The target is arsenate reductase from Paenalcaligenes hominis.

Target sequence: MTKIYHNPRCSKSRAALDMLNQRDLNPEVILYLQDPPSVEQLQQLVAKSNASLLDLVRTNESIFTELNLAAASEAELYKAVAAHPILLNRPIVETAKGVRLGRPIEAIDDIL

Starting nanobody, numbered sequentially along the chain: EVQLVESGGGLVQAGGSLRLSCVASGIASLSDQVAWYRQPPGNERDWVATILGDLLVYADSVKGRFTVSRDNAKNTLYLQMNSLEPEDTATYYCWDQSRKIWGQGTLVTVSS

A model of the two together, with the target as the first chain:
């Protein structure tokens, strides 16, 4: 089915949710800041995408610099994102066809 | 020059099996994140399976029927496809995430 990793305070995340609703896709909305994905769940998202984990991370967050994540191993980065879900970029959309970061929003079209 | 070359496609009857290979040349090793995608006629590319380190992840439509593996000594990614269905008809592509390159594709046709 369709899932969206959503932050209601983010305009692009709201735009992506609106787009999915307009297409009658009935997405499951995951408020990832309240219900953060585990390391295993992050690995599943990355595996279904054409992106690396770093491509799905907000590198401009202060915690990214504070933890020196630019120098982190992949294993360390997964743990950091799971522990600090603010690091996860949004919106992330999952369908039967794969996973995309909706930045730009049009990228989501590839998996609809 | 770095190249991915798929082979093993062909015409097979429903219920049959095929084994696809993707050989990498021009690089010392395939990346830690490698995947199979497929493009059904007249459609966009759909994700099929990924190897991410030790993790093997499959699309729901192929789970239990397809097995992805790799042989690092031969720089080769494999896709074993069993219990093939007409809906599996597509051009199959391998993908190397760190280099962001696709292979040329190999056509699989499953007749009913």
């Amino acid at each position: 089915m369709t899932k969206i990793y959503h932050n209601p305070r983010c305009s692009k995340s709201r735009a992506a949710l609106d787009m999915l609703n307009q297409r009658d896709l009935n997405p499951e909305v995951i408020l990832y800041l309240q219900d953060p994905p585990s390391v295993e769940q992050l690995q599943q998202l990355v595996a279904k995408s054409n992106a690396s984990l770093l491509d799905l991370v907000r590198t401009n967050e202060s915690i990214f610099t504070e933890l020196n994540l630019a120098a982190a191993s992949e294993a360390e980065l997964y743990k950091a994102v799971a522990a600090h879900p603010i690091l996860l970029n949004r919106p992330i959309v999952e369908t039967a066809k794969g996973v995309r970061l909706g930045r730009p929003i049009e990228a989501i079209d590839d998996i609809l | 020059e770095v190249q991915l070359v798929e082979s093993g496609g062909g015409l097979v009857q429903a219920g049959g099996s095929l084994r696809l290979s993707c050989v990498a040349s021009g690089i010392a090793s395939l990346s830690d994140q490698v995947a199979w995608y497929r493009q059904p006629p007249g459609n966009e590319r759909d994700w099929v399976a990924t190897i991410l380190g030790d993790l093997l992840v499959y699309a729901d439509s192929v789970k239990g029927r397809f097995t992805v593996s790799r042989d690092n000594a031969k720089n080769t990614l494999y896709l074993q496809m069993n219990s093939l269905e007409p809906e599996d008809t597509a051009t199959y592509y391998c993908w190397d995430q760190s280099r962001k390159i696709w292979g040329q594709g190999t056509l699989v046709t499953v007749s009913s």

All structures and binding effects described here are predicted by computation, and none has been measured in a laboratory.

## Trial 1: Ser98→Arg

The change Ser98→Arg, in the binder's CDR3 loop, is predicted to improve binding. The starting design has no reliable placement on the target, whereas the variant docks with Arg98 in a salt bridge to Glu74, on a target helix. Either the charge or the longer side chain could be responsible. This design becomes the incumbent, the best so far and the basis for further changes.

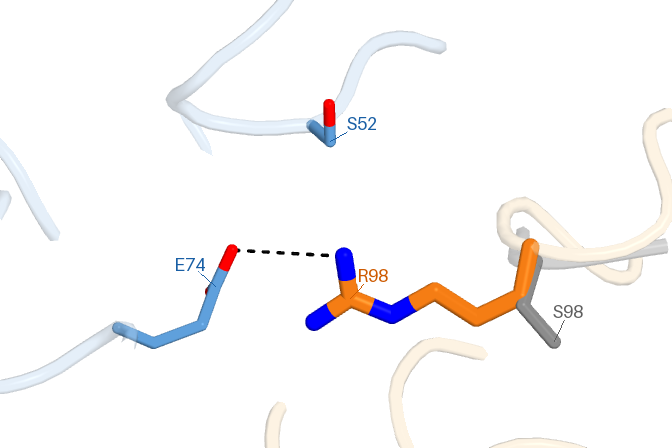
Ser98→Arg, with the old side chain in gray, the new one in orange, and target residues Ser52 and Glu74 in blue. Here and below, any dashes link polar atoms that lie close in one sampled model; some don't hold up in repeat predictions, and the text doesn't count them.

## Trial 2: Lys100→Asn

With Lys100→Asn in CDR3, the design ranks far worse than the incumbent. Lys100 forms a salt bridge with the target's Asp55, and with asparagine there the binder has no dependable pose. A short, neutral amide probably cannot replace that charge pair, so lysine stays.

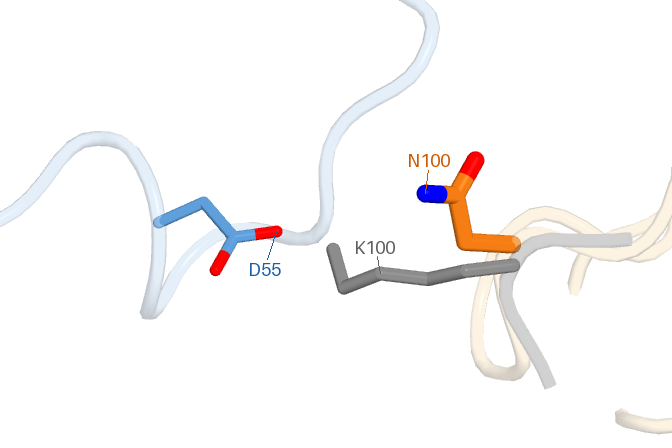
Lys100→Asn beside target Asp55, with the variant overlaid on the earlier design's pose.

## Trial 3: Arg98→Leu

Arg98→Leu in CDR3 leaves predicted affinity about the same. The salt bridge to target Glu74 disappears, and leucine makes no lasting contact in its place. This suggests that the gain over serine does not depend on the bridge, although the contacts do not explain why leucine serves as well. The incumbent keeps Arg98.

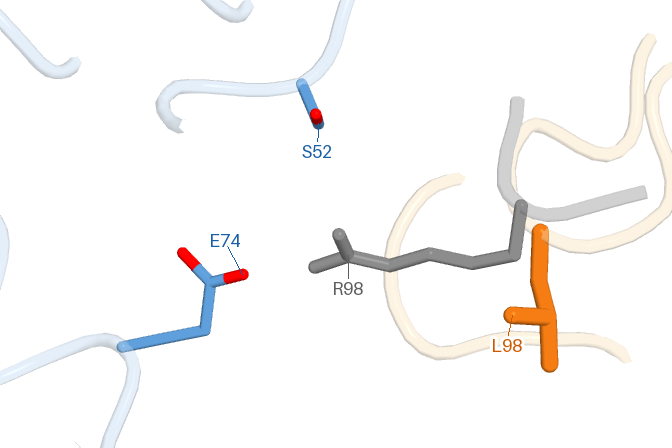
Arg98→Leu, shown with target Ser52 and Glu74.

## Trial 4: Leu55→Ser

In CDR2, Leu55→Ser is expected to hurt binding severely. Leu55 rests against Gln43 on a target helix, while the serine variant cannot be placed with confidence. Glutamine's methylene groups offer a nonpolar surface, which a small, polar serine is probably unable to cover. Leucine is retained.

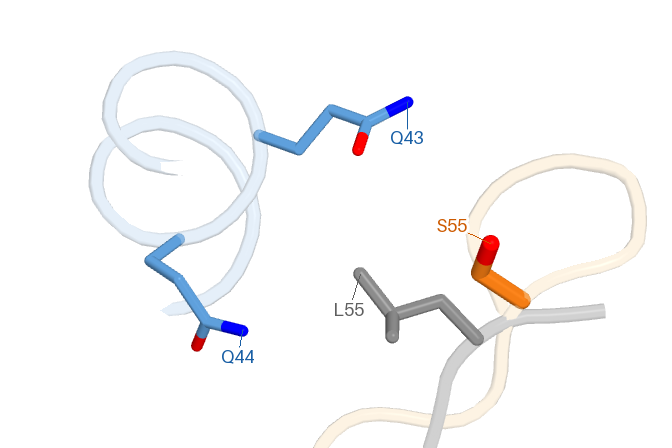
Leu55→Ser, shown with target Gln43 and Gln44.

## Trial 5: Leu55→His

Leu55→His, at the same binder position, ranks far worse. Leucine's contact with target Gln43 gives way to an uncertain pose. Histidine has ample bulk but is flat and polar, so size alone seems insufficient here. The change is discarded.

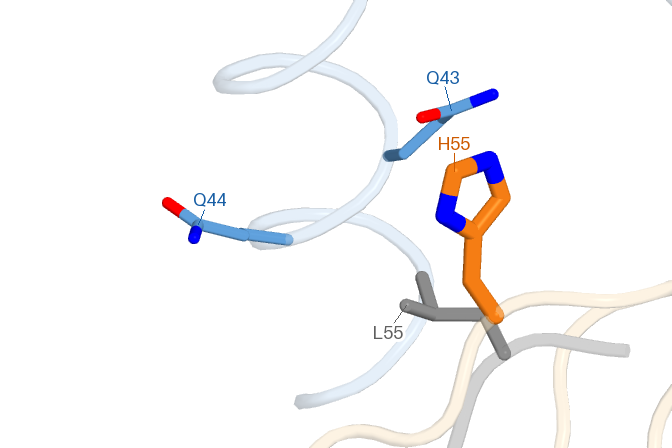
Leu55→His near target Gln43 and Gln44.

## Trial 6: Lys100→Arg

With Lys100→Arg in CDR3, predicted affinity decreases. Both side chains form a salt bridge with target Asp55, so the contacts do not explain the difference. Lysine's compact amino group may fit better than arginine's broad guanidinium, and lysine stays. The penalty is milder than with asparagine, consistent with a role for the positive charge.

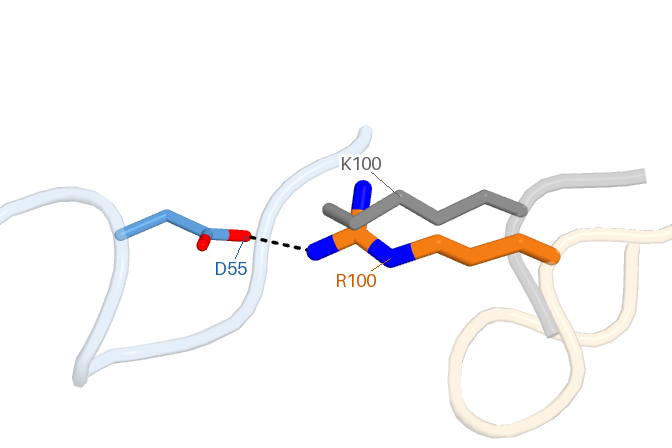
Lys100→Arg beside target Asp55.

## Trial 7: Leu52→Met

The CDR2 change Leu52→Met ranks better. Leucine lies against Val46 and Ala47 of the target helix, and methionine keeps those contacts while also reaching Gln43. Its longer, flexible chain plausibly follows the helix surface more closely. The binder's Gln33 loses its hydrogen bond to the backbone of target Ala51, but the net effect is favorable, and Met52 joins Arg98 in the incumbent.

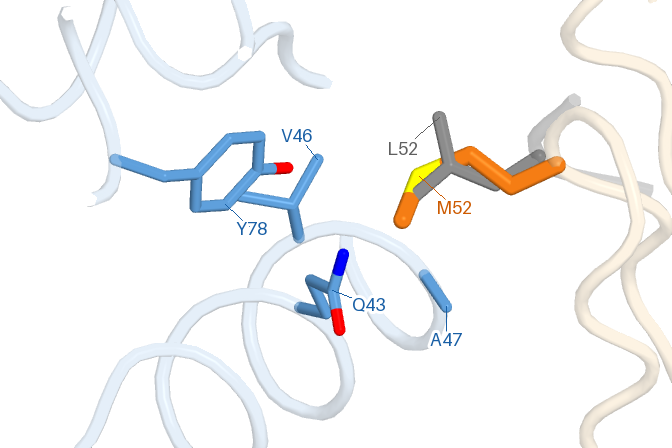
Leu52→Met among target Gln43, Val46, Ala47 and Tyr78.

## Trial 8: Leu55→Ile

Leu55→Ile in CDR2 is predicted to impair binding. Isoleucine touches target Gln43 as leucine does, so no lost contact accounts for the result. The two are isomers, and branching closer to the backbone may give a poorer fit. The incumbent is unchanged.

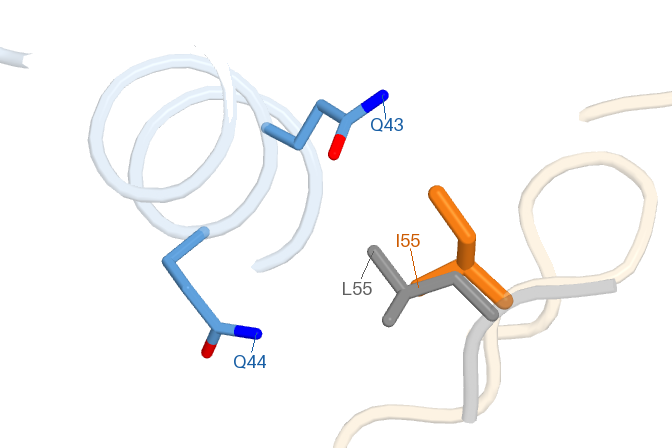
Leu55→Ile alongside target Gln43 and Gln44.

## Trial 9: Leu55→Phe

When the binder carries Leu55→Phe, predicted affinity decreases sharply. Leucine sits against target Gln43, but phenylalanine leaves the docking unresolved and is not kept. Taken with serine, histidine and isoleucine, this suggests that the site favors leucine's particular shape as well as its nonpolar character.

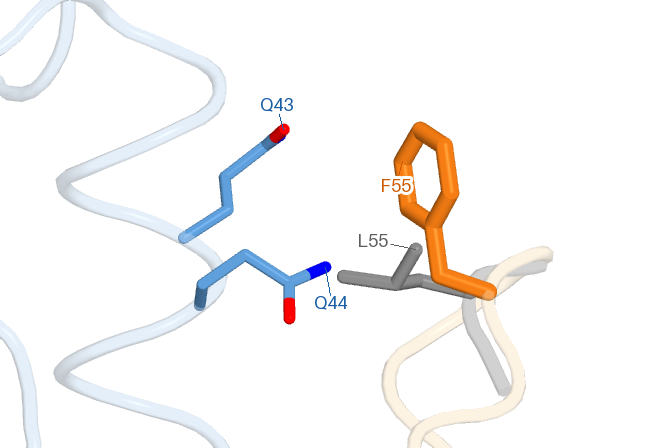
Leu55→Phe near target Gln43 and Gln44, with the variant superimposed on the earlier design's pose.

## Trial 10: Gln97→Thr

Gln97→Thr in CDR3 ranks far better. Glutamine contacts Asn50 and Ala51 in a target loop and hydrogen-bonds to the Ala51 backbone, whereas threonine simply rests against Ala51. Elsewhere, however, binder Gln33 regains its hydrogen bond to that backbone, and binder Trp95 gains one to the backbone of target Asn50.

The shorter side chain probably lets these neighbors settle against the loop, so a residue can do less itself while the interface as a whole improves. The incumbent now carries Met52, Thr97 and Arg98.

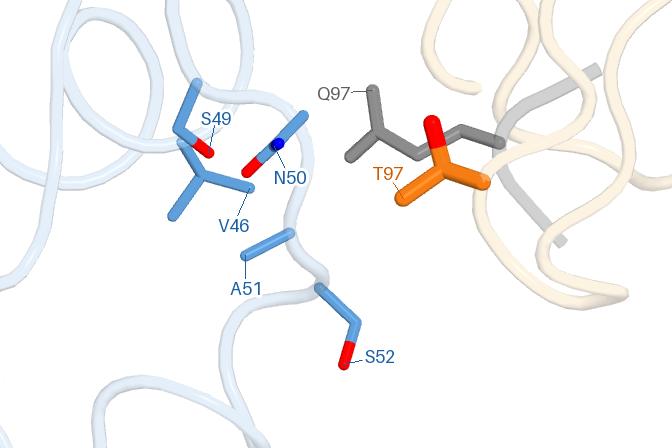
Gln97→Thr with target Val46, Ser49, Asn50, Ala51 and Ser52.

## Trial 11: Arg98→Lys

Arg98→Lys in CDR3 is expected neither to help nor to hurt. Lysine preserves the salt bridge with target Glu74. Since leucine is also tolerated, this position appears to accept quite different side chains larger than serine. Arg98 remains.

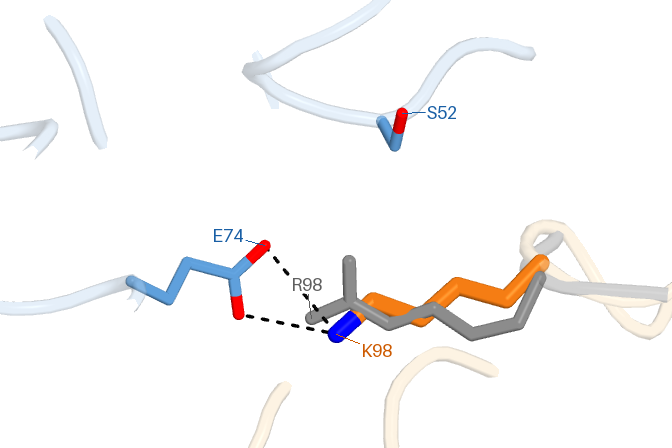
Arg98→Lys near target Ser52 and Glu74.

## Trial 12: Thr50→Phe

Thr50→Phe, in the binder's CDR2, is predicted to impair binding greatly. Threonine fits against target Ala47 and hydrogen-bonds to its backbone, and the variant finds no convincing pose. Phenylalanine lacks the hydroxyl and is probably too large for so close an approach to the helix. Threonine stays.

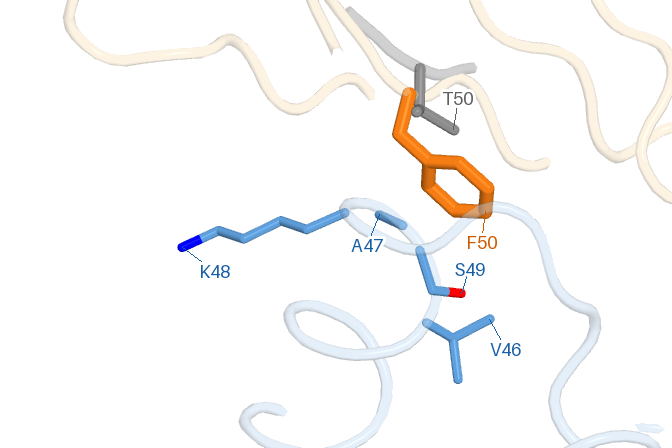
Thr50→Phe with target Val46, Ala47, Lys48 and Ser49, the variant overlaid on the earlier design's pose.

## Trial 13: Thr50→Asn

A binder with Thr50→Asn ranks far worse than the incumbent. Threonine's packing and hydrogen bond at target Ala47 are replaced by an ill-defined pose. Asparagine can also form hydrogen bonds, so the site seems to need threonine's specific geometry, a hydroxyl and a methyl held near the backbone. The change is dropped.

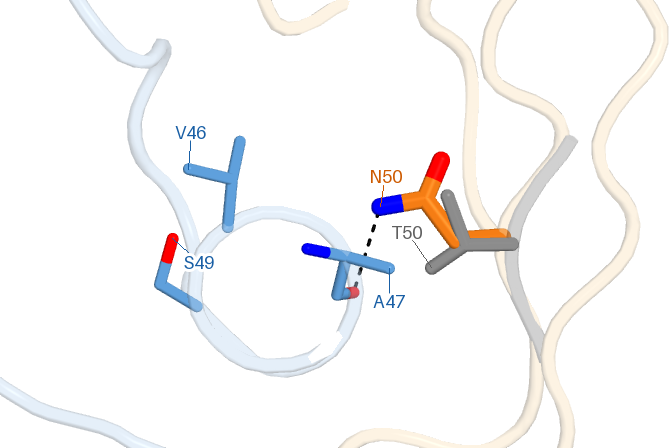
Thr50→Asn beside target Val46, Ala47 and Ser49.

## Trial 14: Met52→Pro

Met52→Pro in CDR2 brings a large decrease in predicted affinity. Methionine spans target Gln43, Val46 and Ala47, but the proline variant has no trustworthy placement. Proline's ring has little reach and restricts the backbone, so it may both remove packing and distort the loop. Met52 is retained.

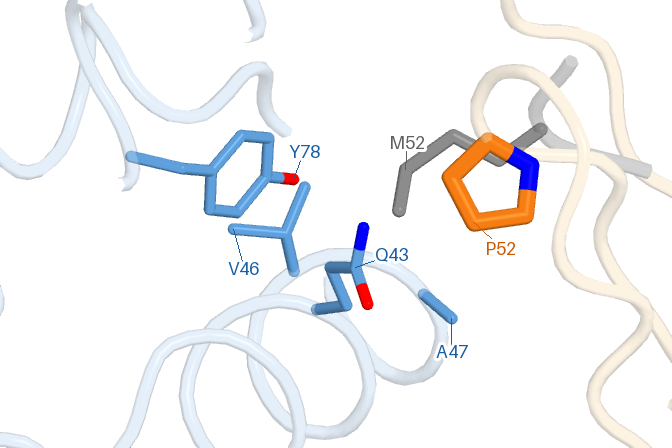
Met52→Pro among target Gln43, Val46, Ala47 and Tyr78.

## Trial 15: Trp95→Tyr

With Trp95→Tyr in CDR3, the design ranks about level with the incumbent. Both residues lie against target Asn50 and hydrogen-bond to its backbone, so an aromatic ring bearing a donor appears to suffice. Binder Thr97 also gains contact with Asn50, without evident benefit. Trp95 stays.

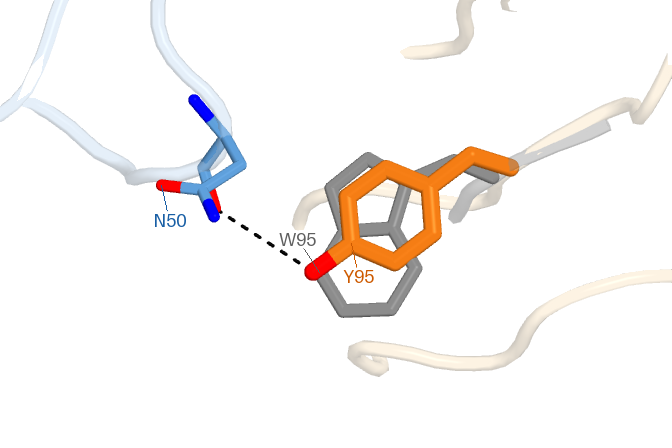
Trp95→Tyr beside target Asn50.

## Trial 16: Thr97→Tyr

The CDR3 change Thr97→Tyr is expected to hurt binding badly. Threonine nestles against target Ala51, while tyrosine leaves the binder's position in doubt. A bulky ring probably crowds the target loop, in keeping with threonine's advantage over the longer glutamine. The incumbent keeps Thr97.

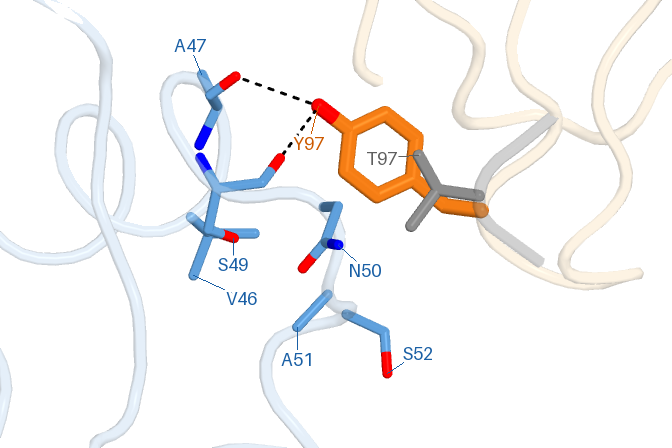
Thr97→Tyr with target Val46, Ala47 and Ser49 through Ser52.

## Trial 17: Gln33→Asn

Gln33→Asn in CDR1 ranks worse. Glutamine hydrogen-bonds to the backbone of target Ala51, but asparagine, one methylene shorter, only grazes Val46 and Ala51. The binder's framework residue Trp47 also loses its packing against target Ala47. The amide apparently needs glutamine's reach, although either loss could contribute. Gln33 is kept.

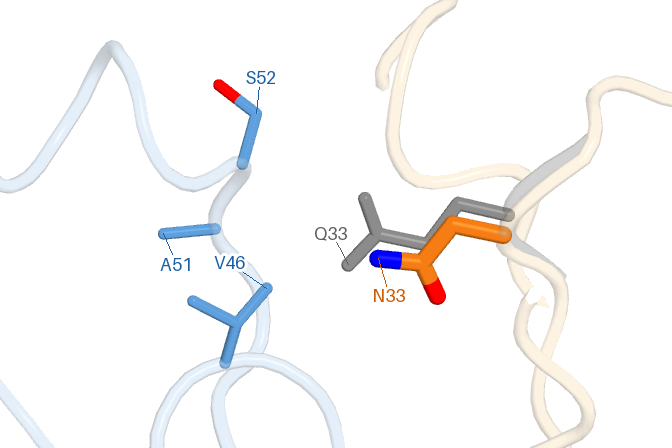
Gln33→Asn near target Val46, Ala51 and Ser52.

## The resulting design

The best design combines Leu52→Met, Gln97→Thr and Ser98→Arg. It ranks far better than the starting nanobody, and its interface is predicted with confidence.

Final sequence: EVQLVESGGGLVQAGGSLRLSCVASGIASLSDQVAWYRQPPGNERDWVATIMGDLLVYADSVKGRFTVSRDNAKNTLYLQMNSLEPEDTATYYCWDTRRKIWGQGTLVTVSS

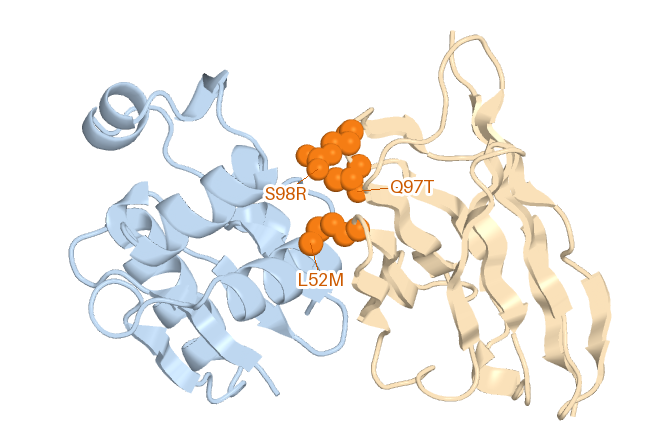
The whole final complex, with the target in pale blue, the binder in pale orange, and side chains that differ from the start as orange spheres.

Along the target helix from Gln43 to Lys48, the predictions favor closely fitted CDR2 side chains: a small hydroxyl-bearing threonine at 50, a flexible nonpolar methionine at 52, and leucine specifically at 55. Binder Trp47 and Val57 also contact this helix, but their preferences are untested.

At the adjoining target loop, they favor hydrogen bonds to the backbone. These come from binder Gln33, from tryptophan or tyrosine at 95, and from the untested framework residue Tyr37, with a compact threonine at 97 apparently leaving room. Of the binder's charged contacts, lysine at 100 is preferred opposite target Asp55, while the bridge from 98 to target Glu74 appears dispensable.

The predictions disfavor large rings at binder positions 50, 55 and 97, proline at 52, serine at 55 or 98, and asparagine at 33, 50 or 100. Even conservative replacements, such as isoleucine at 55 or arginine at 100, are expected to weaken binding.